# Shaping an antibody against a DUF6455 domain-containing protein

The surface this antibody covers is a mostly helical face, bordered by loops, of a DUF6455 domain-containing protein from Pleomorphomonadaceae. It mixes small side chains with charged ones. All structures and binding effects described here are computed, and none is measured.

Target sequence: MTDRPNIDTAIPHLMGRMASTLGINPAEAFDPATIEAAAERCTHCPDVAACREWLDLAAIRGADRPPELCANHDLFEKAGQIETI

Starting antibody Fv, heavy and light chains: VH: DVQLQESGPSLVKPSQTLSLTCSVTGDSITKGYWSWIRKFPGNRLEYMGYVSYTGGTKYNPSLKSRISITRDTSKNQYYLDLNSVTTEDTATYYCANEDFEYWGQGTLVTVSA VL: DIVLTQSPATLSVTPGNSVSLSCRASQSVNNLLHWYQQKSHESPRLLIKYAFIRNSGIPSRFRGRGRGTRFRLSINSVETEDFGMYFCQQLISVPYTFGGGTKLEIK

Computed backbone of the complex, before any changes:
Amino acid sequence: MTDRPNIDTAIPHLMGRMASTLGINPAEAFDPATIEAAAERCTHCPDVAACREWLDLAAIRGADRPPELCANHDLFEKAGQIETI
Amino acid sequence: DVQLQESGPSLVKPSQTLSLTCSVTGDSITKGYWSWIRKFPGNRLEYMGYVSYTGGTKYNPSLKSRISITRDTSKNQYYLDLNSVTTEDTATYYCANEDFEYWGQGTLVTVSA
Amino acid sequence: DIVLTQSPATLSVTPGNSVSLSCRASQSVNNLLHWYQQKSHESPRLLIKYAFIRNSGIPSRFRGRGRGTRFRLSINSVETEDFGMYFCQQLISVPYTFGGGTKLEIK
Repeated sequence: MTDRPNIDTAIPHLMGRMASTLGINPAEAFDPATIEAAAERCTHCPDVAACREWLDLAAIRGADRPPELCANHDLFEKAGQIETI
Repeated sequence: DVQLQESGPSLVKPSQTLSLTCSVTGDSITKGYWSWIRKFPGNRLEYMGYVSYTGGTKYNPSLKSRISITRDTSKNQYYLDLNSVTTEDTATYYCANEDFEYWGQGTLVTVSA
Repeated sequence: DIVLTQSPATLSVTPGNSVSLSCRASQSVNNLLHWYQQKSHESPRLLIKYAFIRNSGIPSRFRGRGRGTRFRLSINSVETEDFGMYFCQQLISVPYTFGGGTKLEIK
């Protein structure tokens, strides 16, 4: 068997939902080390309920920037600026 | 490692209550949302409802008068009660976690006289 | 209820070729759409969450795209293990309805 490994870094549920809401595919936008660090920051997020609430509203009205409460705010904001320009 | 497992009777008579248990290991049902889904003969999947981390529930309106989802946090289990079953309730029943990454193996429940 | 219509109902493919499966929603579900694989006698396996985010352990040959009402699941270079049923599910409103499925079978 001569195939290359097809390994993806695990993306936590709410991180994946946040990235998708912002139009960002982490597997395409970031290298594995960056994804792993982002996942770790999301694991330590202080308010999961506020994150869910923000995401529920964004599903209705849209969103083009991450919320300030997001531990990955700066990461996603940079990636979103590249996508929109 | 999160695991979910359904248990309960495989045969229920019409008009009776179908009662199932989902046992969860590797995660706490005091976090997130916990769902029941069923698959009918012919590969049709139907979402039934959830119980949340607060104990709140939300049900498929087509089942509202017949369905109850409850939990016992001390046992880390949540339950499905479906009242007044008919043969149309024959299906494989699944429990699943919030992001639907983990599902039980499914339990076939046949409703037959 | 939001109706999800999957097409085609059956898709015959030779391993090594690529396929694309369709899911259409009766109203916008934004990006709140998941894709599942289900083989005979197994539980559904989550492949893609939120339109295009691959679930943990899912090979990169599986890719999702779409937003709103039209979604696609692509499988590049289909492998023999990929044969089975594929379902989409919307998560914008309860009941979180599923599509009728696409059967992927060997040609």

Numbering runs sequentially along each chain and follows no antibody scheme. At the start, the light chain lies along the target from Ile11 to Glu28 and also reaches Ala59, while the heavy chain meets target His13 and Arg52.

## Light CDR-L2 and heavy CDR-H3

Trial 1 makes three replacements in light CDR-L2: Phe52Thr, Ile53Leu and Arg54Tyr. The predicted hold on the target is far looser than that of the starting design, the best design so far. Light Phe52 originally lies across target Ser20, Gly23, Ile24 and Asn25, light Ile53 rests on target Gly16 and Ser20, and light Arg54 only grazes target Ala27. The variant has no reliable placement, so its contacts cannot be read. Threonine offers much less surface than a phenyl ring, but this trial cannot single out one cause.

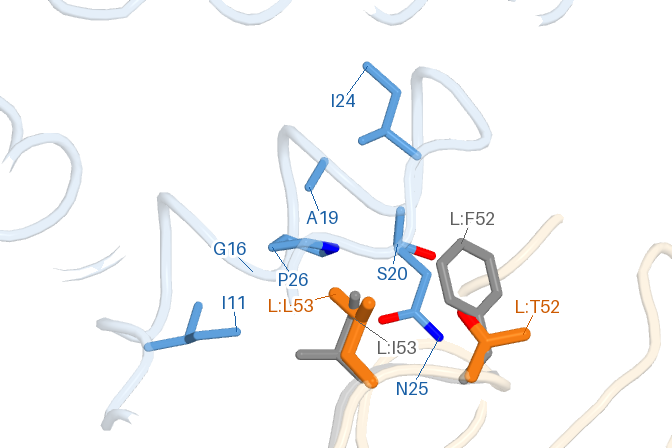
Light Ile53Leu and Phe52Thr are laid onto the earlier pose near target Gly16, Ser20, Ile24 and Asn25, with old side chains gray, new ones orange and target residues blue. Only one of the repeated predictions is pictured each time, with dashes for its possible hydrogen bonds; the text follows the consensus of the predictions, so the two can differ.

Trial 2 sets light Phe52Arg and Ser56Phe against the best design so far, and predicted binding favors the existing design by a wide margin. Again the model settles on no convincing complex. Arginine puts a flexible, charged chain where a flat ring covered the target's Gly23 to Asn25 loop, and phenylalanine adds bulk where serine merely brushed target Ala10. Losing the ring is a plausible cause, though the second replacement may contribute.

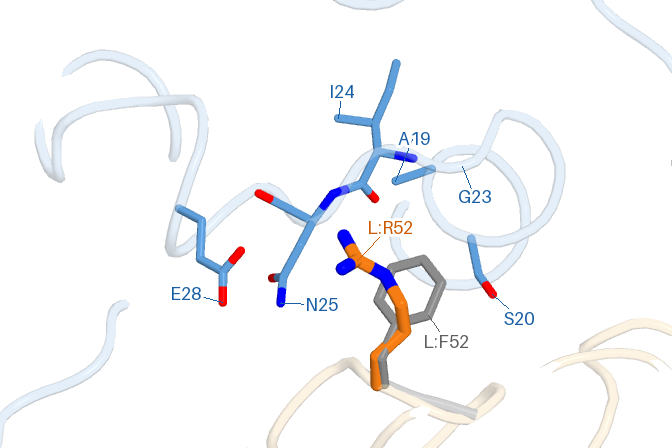
Light Phe52Arg is laid onto the earlier pose beside target Ser20, Gly23, Ile24 and Asn25.

Trial 3 replaces two residues in heavy CDR-H3, Glu98Gln and Asp99Pro, and modelled binding is sharply reduced. Both original residues touch target His13, and heavy Glu98 also forms a salt bridge with target Arg52. Glutamine keeps the shape of glutamate without its charge, while proline restricts the backbone of a short loop. Either could explain why the variant's position on the target becomes uncertain.

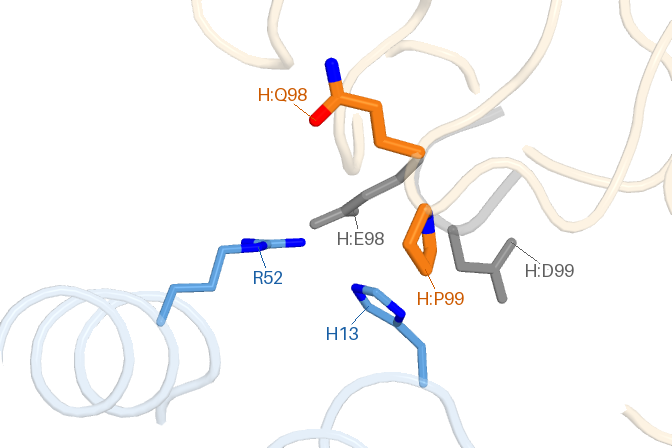
Heavy Glu98Gln and Asp99Pro are laid onto the earlier pose with target His13 and Arg52.

## The contacts around target Ala59, Ser20 and His13

Trial 4 makes light Leu32Gln in CDR-L1, which improves predicted affinity. The leucine lay against target Arg17. The glutamine rests on target Ala59 instead, and light Ile92 now reaches that alanine too. A polar amide may be a more comfortable neighbor for arginine than leucine is, and the added packing around Ala59 probably helps. This variant becomes the best design so far.

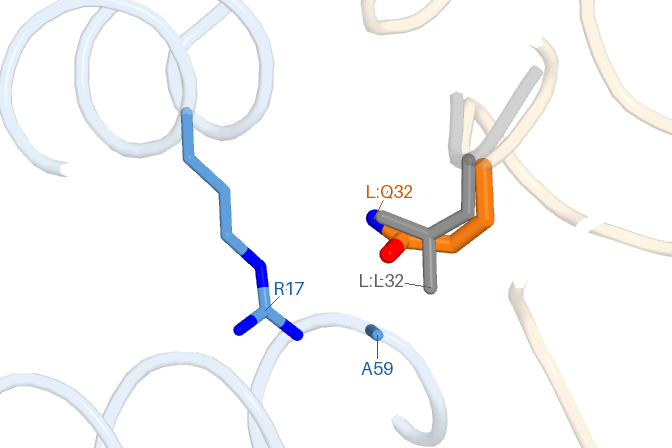
Light Leu32Gln is shown with target Arg17 and Ala59.

Trial 5 takes light Ile53Leu by itself. Under this replacement, computed binding is far worse, and no dependable binding position emerges. Isoleucine and leucine are isomers, but isoleucine branches next to the backbone and leucine one carbon farther out. Target Gly16 and Ser20 present a low stretch of helix that allows close approach, so the fit there probably depends on exact shape. This replacement may also have been enough to account for trial 1.

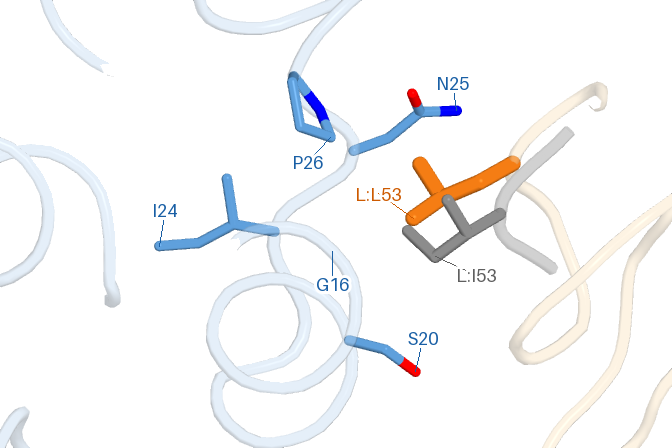
Light Ile53Leu is shown near target Gly16, Ser20, Ile24 and Pro26.

In trial 6 the replacement is light Ile92Trp, in CDR-L3, and the expected hold on the target is much looser. Isoleucine sits against the methyl group of target Ala59, whereas the tryptophan variant cannot be placed with confidence. A large, rigid indole probably does not fit a space that suits a compact aliphatic side chain.

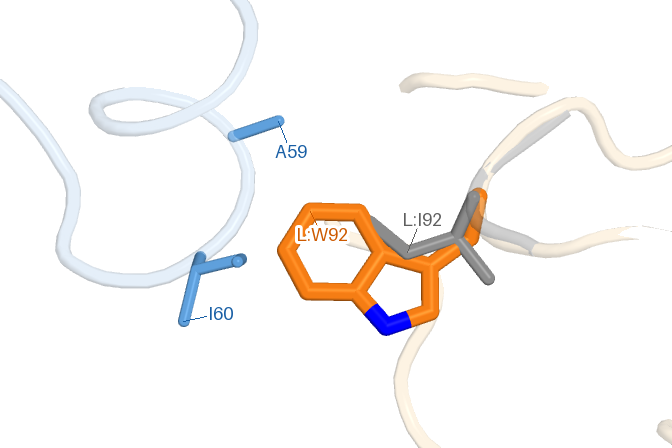
Light Ile92Trp is laid onto the earlier pose beside target Ala59 and Ile60.

Trial 7 compares light Ile53Thr with the best design so far, and the predicted advantage lies heavily with isoleucine. No trustworthy arrangement replaces its packing on target Gly16 and Ser20. Threonine keeps the early branch but is shorter and polar, while leucine kept the nonpolar bulk but moved the branch. Together the two results suggest that this site needs both properties.

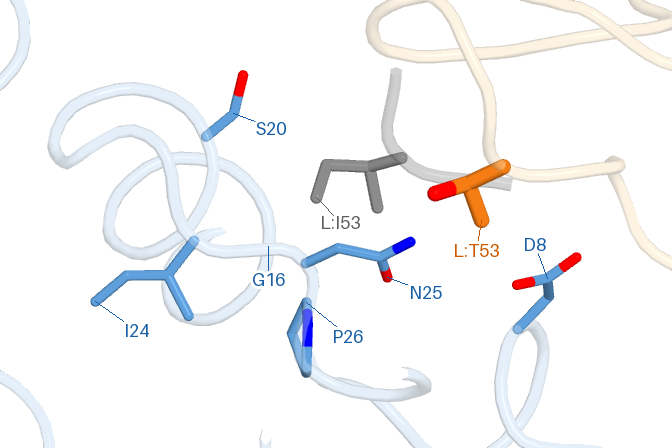
Light Ile53Thr is shown near target Gly16, Ser20, Ile24 and Pro26.

After heavy Asp99Ser and light Ile92Leu in trial 8, predicted binding improves. The partners stay the same: heavy Ser99 touches target His13 as aspartate did, and light Leu92 touches target Ala59 as isoleucine did. The contacts therefore do not explain the gain. Serine may avoid the cost of partly burying a charge, or leucine may fit a little better, but neither is tested alone. Both pass into the best design so far.

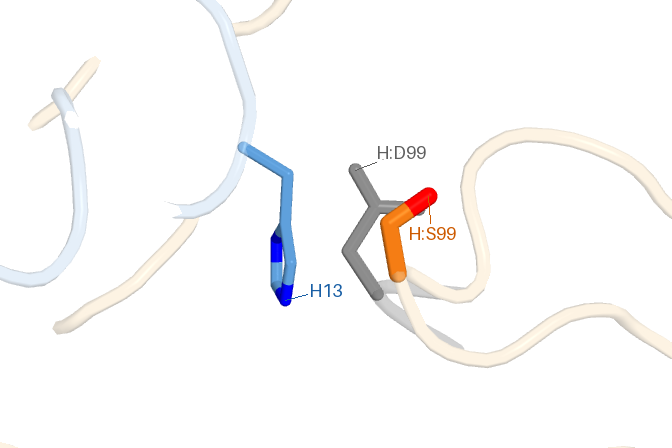
Heavy Asp99Ser is shown beside target His13.

## Target Arg52 and the loop around Ile11

Trial 9 combines heavy Gly32Arg, heavy Glu98Asp and light Ser56Ala, which greatly weakens predicted affinity and leaves the complex poorly defined. Heavy Gly32, in CDR-H1, lies at the fringe of target Arg52, so arginine there could bring crowding and like charge. Aspartate is one carbon shorter than glutamate and may not reach far enough to keep the salt bridge to Arg52. Light Ser56 had only slight contact with target Ala10. The heavy-chain replacements are the likelier causes, though the effects cannot be separated.

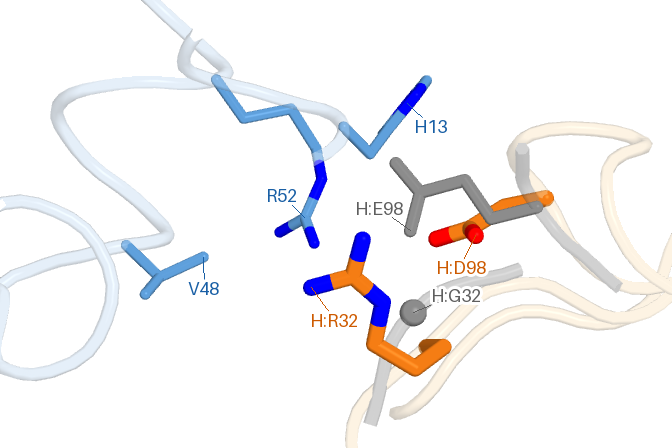
Heavy Glu98Asp and Gly32Arg are laid onto the earlier pose with target His13, Val48 and Arg52.

Trial 10 makes light Lys49Trp, in the framework just before CDR-L2. Under it, computed binding is essentially unaffected. Lysine donates a hydrogen bond to the backbone of target Ile11. Tryptophan gives that up and spreads over target Ile11, His13 and Gly16, while light Ile53 loses touch with Gly16. The gains and losses appear to cancel, and the replacement is not kept at this point.

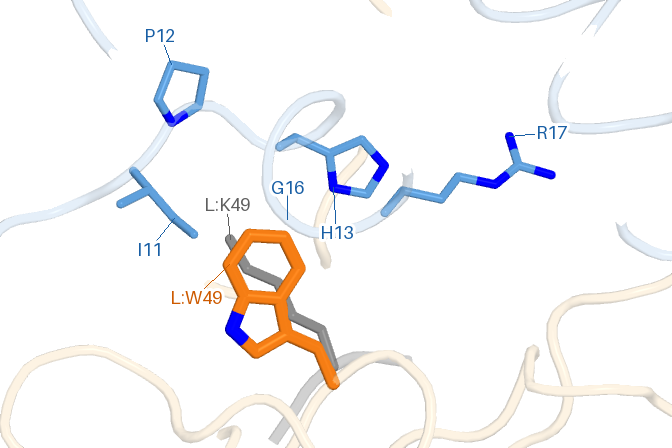
Light Lys49Trp is shown against target Ile11, Pro12, His13, Gly16 and Arg17.

Trial 11 makes light Leu33Phe, Lys49Trp and Ser56Leu together, and the predicted hold is tighter. The tryptophan again covers target Ile11, His13 and Gly16. Leucine extends beyond serine's reach to lie on target Asp8 and Ala10. Light position 33, in CDR-L1, has no lasting target contact with either side chain, so any effect is presumably indirect. Elsewhere, light Asn31 gains a hydrogen bond to target Thr21, and light Ile53 reaches target Pro26. Since tryptophan alone was neutral, the gain seems to need at least one of its companions. All three enter the best design so far.

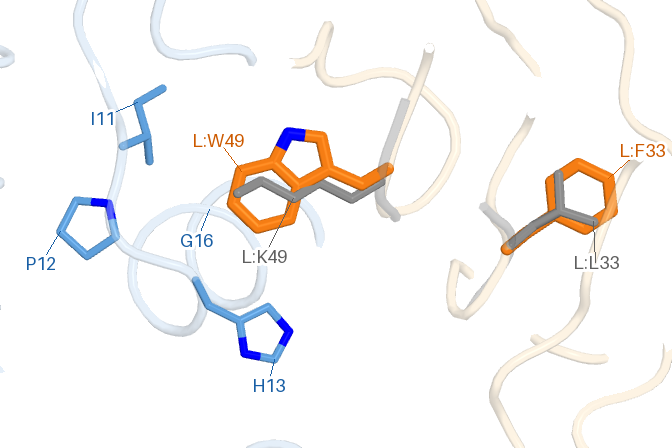
Light Lys49Trp and Leu33Phe are shown with target Ile11, Pro12, His13 and Gly16.

## Heavy CDR-H2 and the contacts around light Tyr50

Trial 12 weighs heavy Thr54Ser against the best design so far, and predicted binding is about a tie. Neither side chain at this CDR-H2 position makes steady contact with the target, so removing a methyl group probably changes little that the target encounters. Threonine stays.

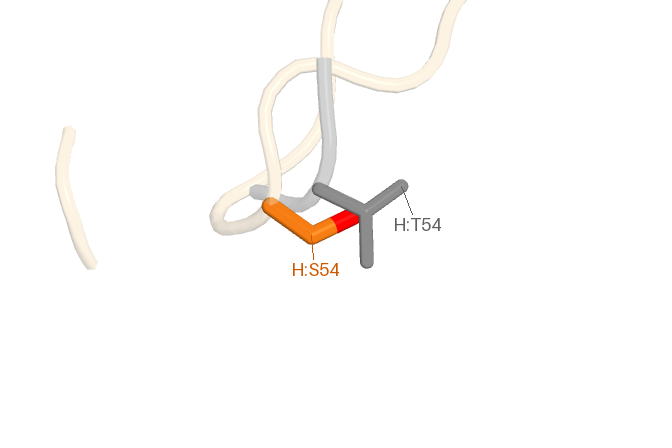
Heavy Thr54Ser is shown with no target residue close enough to be drawn.

After light Tyr50Asp in trial 13, modelled binding falls steeply. This CDR-L2 tyrosine hydrogen-bonds to target His13 and lays its ring against His13 and Arg17. Aspartate keeps the backbone hydrogen bond to target Ser20 and touches that residue, but loses both ring partners. Although light Trp49 picks up Arg17, other contacts disappear: heavy Tyr33 with target Arg52, heavy Glu98 with target His13, and light Asn30 with target Ala59. The ring seems to help seat both chains, and a negative charge near arginine does not make up for it. The replacement is dropped.

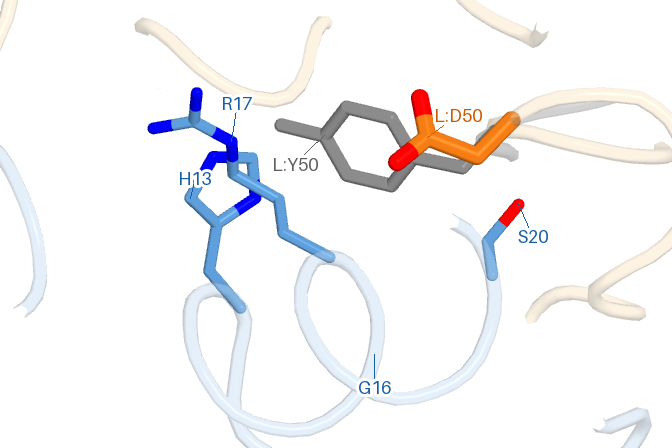
Light Tyr50Asp is shown with target His13, Gly16, Arg17 and Ser20.

Trial 14 brings together heavy Gly32Ser, light Tyr50Ser and light Leu56Phe, and predicted affinity weakens greatly. Light Ser50 retains only the backbone bond to target Ser20. Light Phe56 touches target Ala10 but no longer Asp8, and heavy Ser32 stays marginal to target Arg52. Heavy Lys31 and Tyr53 gain contacts with Arg52, and light Asn31 gains a bond to the backbone of target Ser20. However, Asn31 loses target Thr21, light Ile53 leaves Ser20, and light Gln32 loses a hydrogen bond it had acquired to target Arg17. Given trial 13, the missing tyrosine is the likeliest cause, although it is not isolated here.

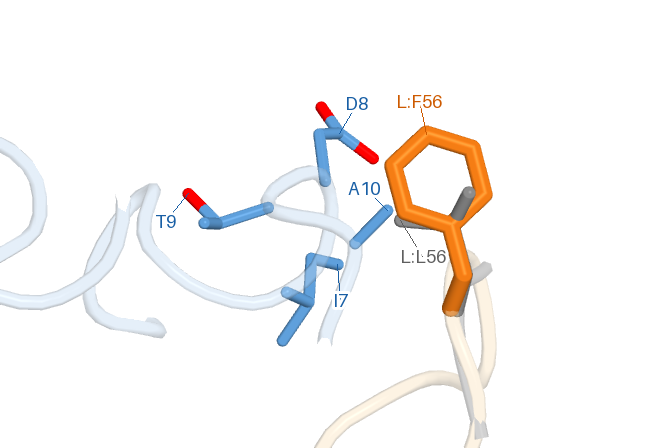
Light Leu56Phe is shown beside target Ile7, Asp8, Thr9 and Ala10.

Trial 15 makes heavy Tyr53Arg in CDR-H2, under which expected binding is worse. Tyrosine only skims target Ala49 and Arg52, but arginine brings a positive charge close to Arg52. Heavy Tyr33 loses its packing on that residue, and light Ile53 loses target Pro26. Repulsion is the natural inference, suggesting that even a peripheral position must respect the target's charge. Tyrosine stays.

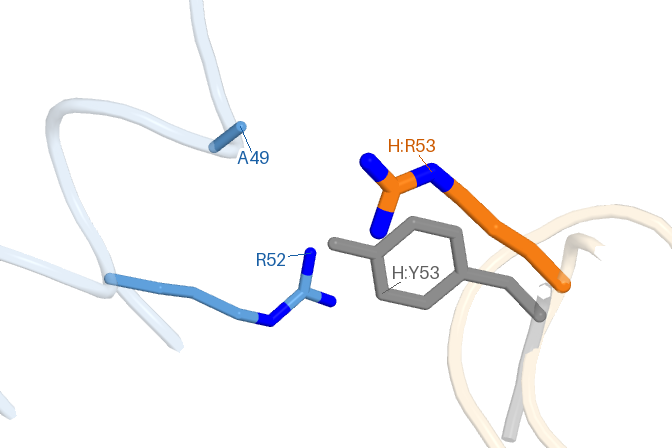
Heavy Tyr53Arg is shown near target Ala49 and Arg52.

## The whole interface

The best design overall comes from trial 11. It carries heavy Asp99Ser and light Leu32Gln, Leu33Phe, Lys49Trp, Ser56Leu and Ile92Leu. Its interface is confidently modelled, and it is predicted to bind far better than the starting design.

Final sequences: VH: DVQLQESGPSLVKPSQTLSLTCSVTGDSITKGYWSWIRKFPGNRLEYMGYVSYTGGTKYNPSLKSRISITRDTSKNQYYLDLNSVTTEDTATYYCANESFEYWGQGTLVTVSA VL: DIVLTQSPATLSVTPGNSVSLSCRASQSVNNQFHWYQQKSHESPRLLIWYAFIRNLGIPSRFRGRGRGTRFRLSINSVETEDFGMYFCQQLLSVPYTFGGGTKLEIK

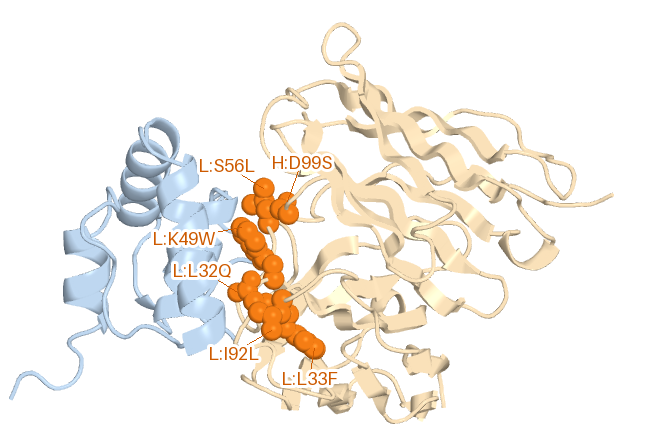
The whole final complex is shown with the target pale blue, the binder pale orange and side chains that differ from the start as orange spheres.

The predictions favor a close-fitting light CDR-L2: tyrosine at light 50 against target His13 and Arg17, and isoleucine at light 53 against target Gly16, Ser20 and Pro26. They also support keeping light Phe52 over the target's Gly23 to Asn25 loop and heavy Glu98 paired with target Arg52, though these are only replaced in combinations.

Around that core, they favor glutamine at light 32, between target Arg17 and Ala59, and a compact aliphatic residue at light 92. Serine at heavy 99 is favored as part of a pair with light Leu92. Light Trp49 and Leu56, together with light Phe33, belong to a favorable set that extends packing toward target Asp8 to Ile11.

The predictions argue against a small polar residue at light 50, leucine or threonine at light 53, tryptophan at light 92, and added positive charge beside target Arg52.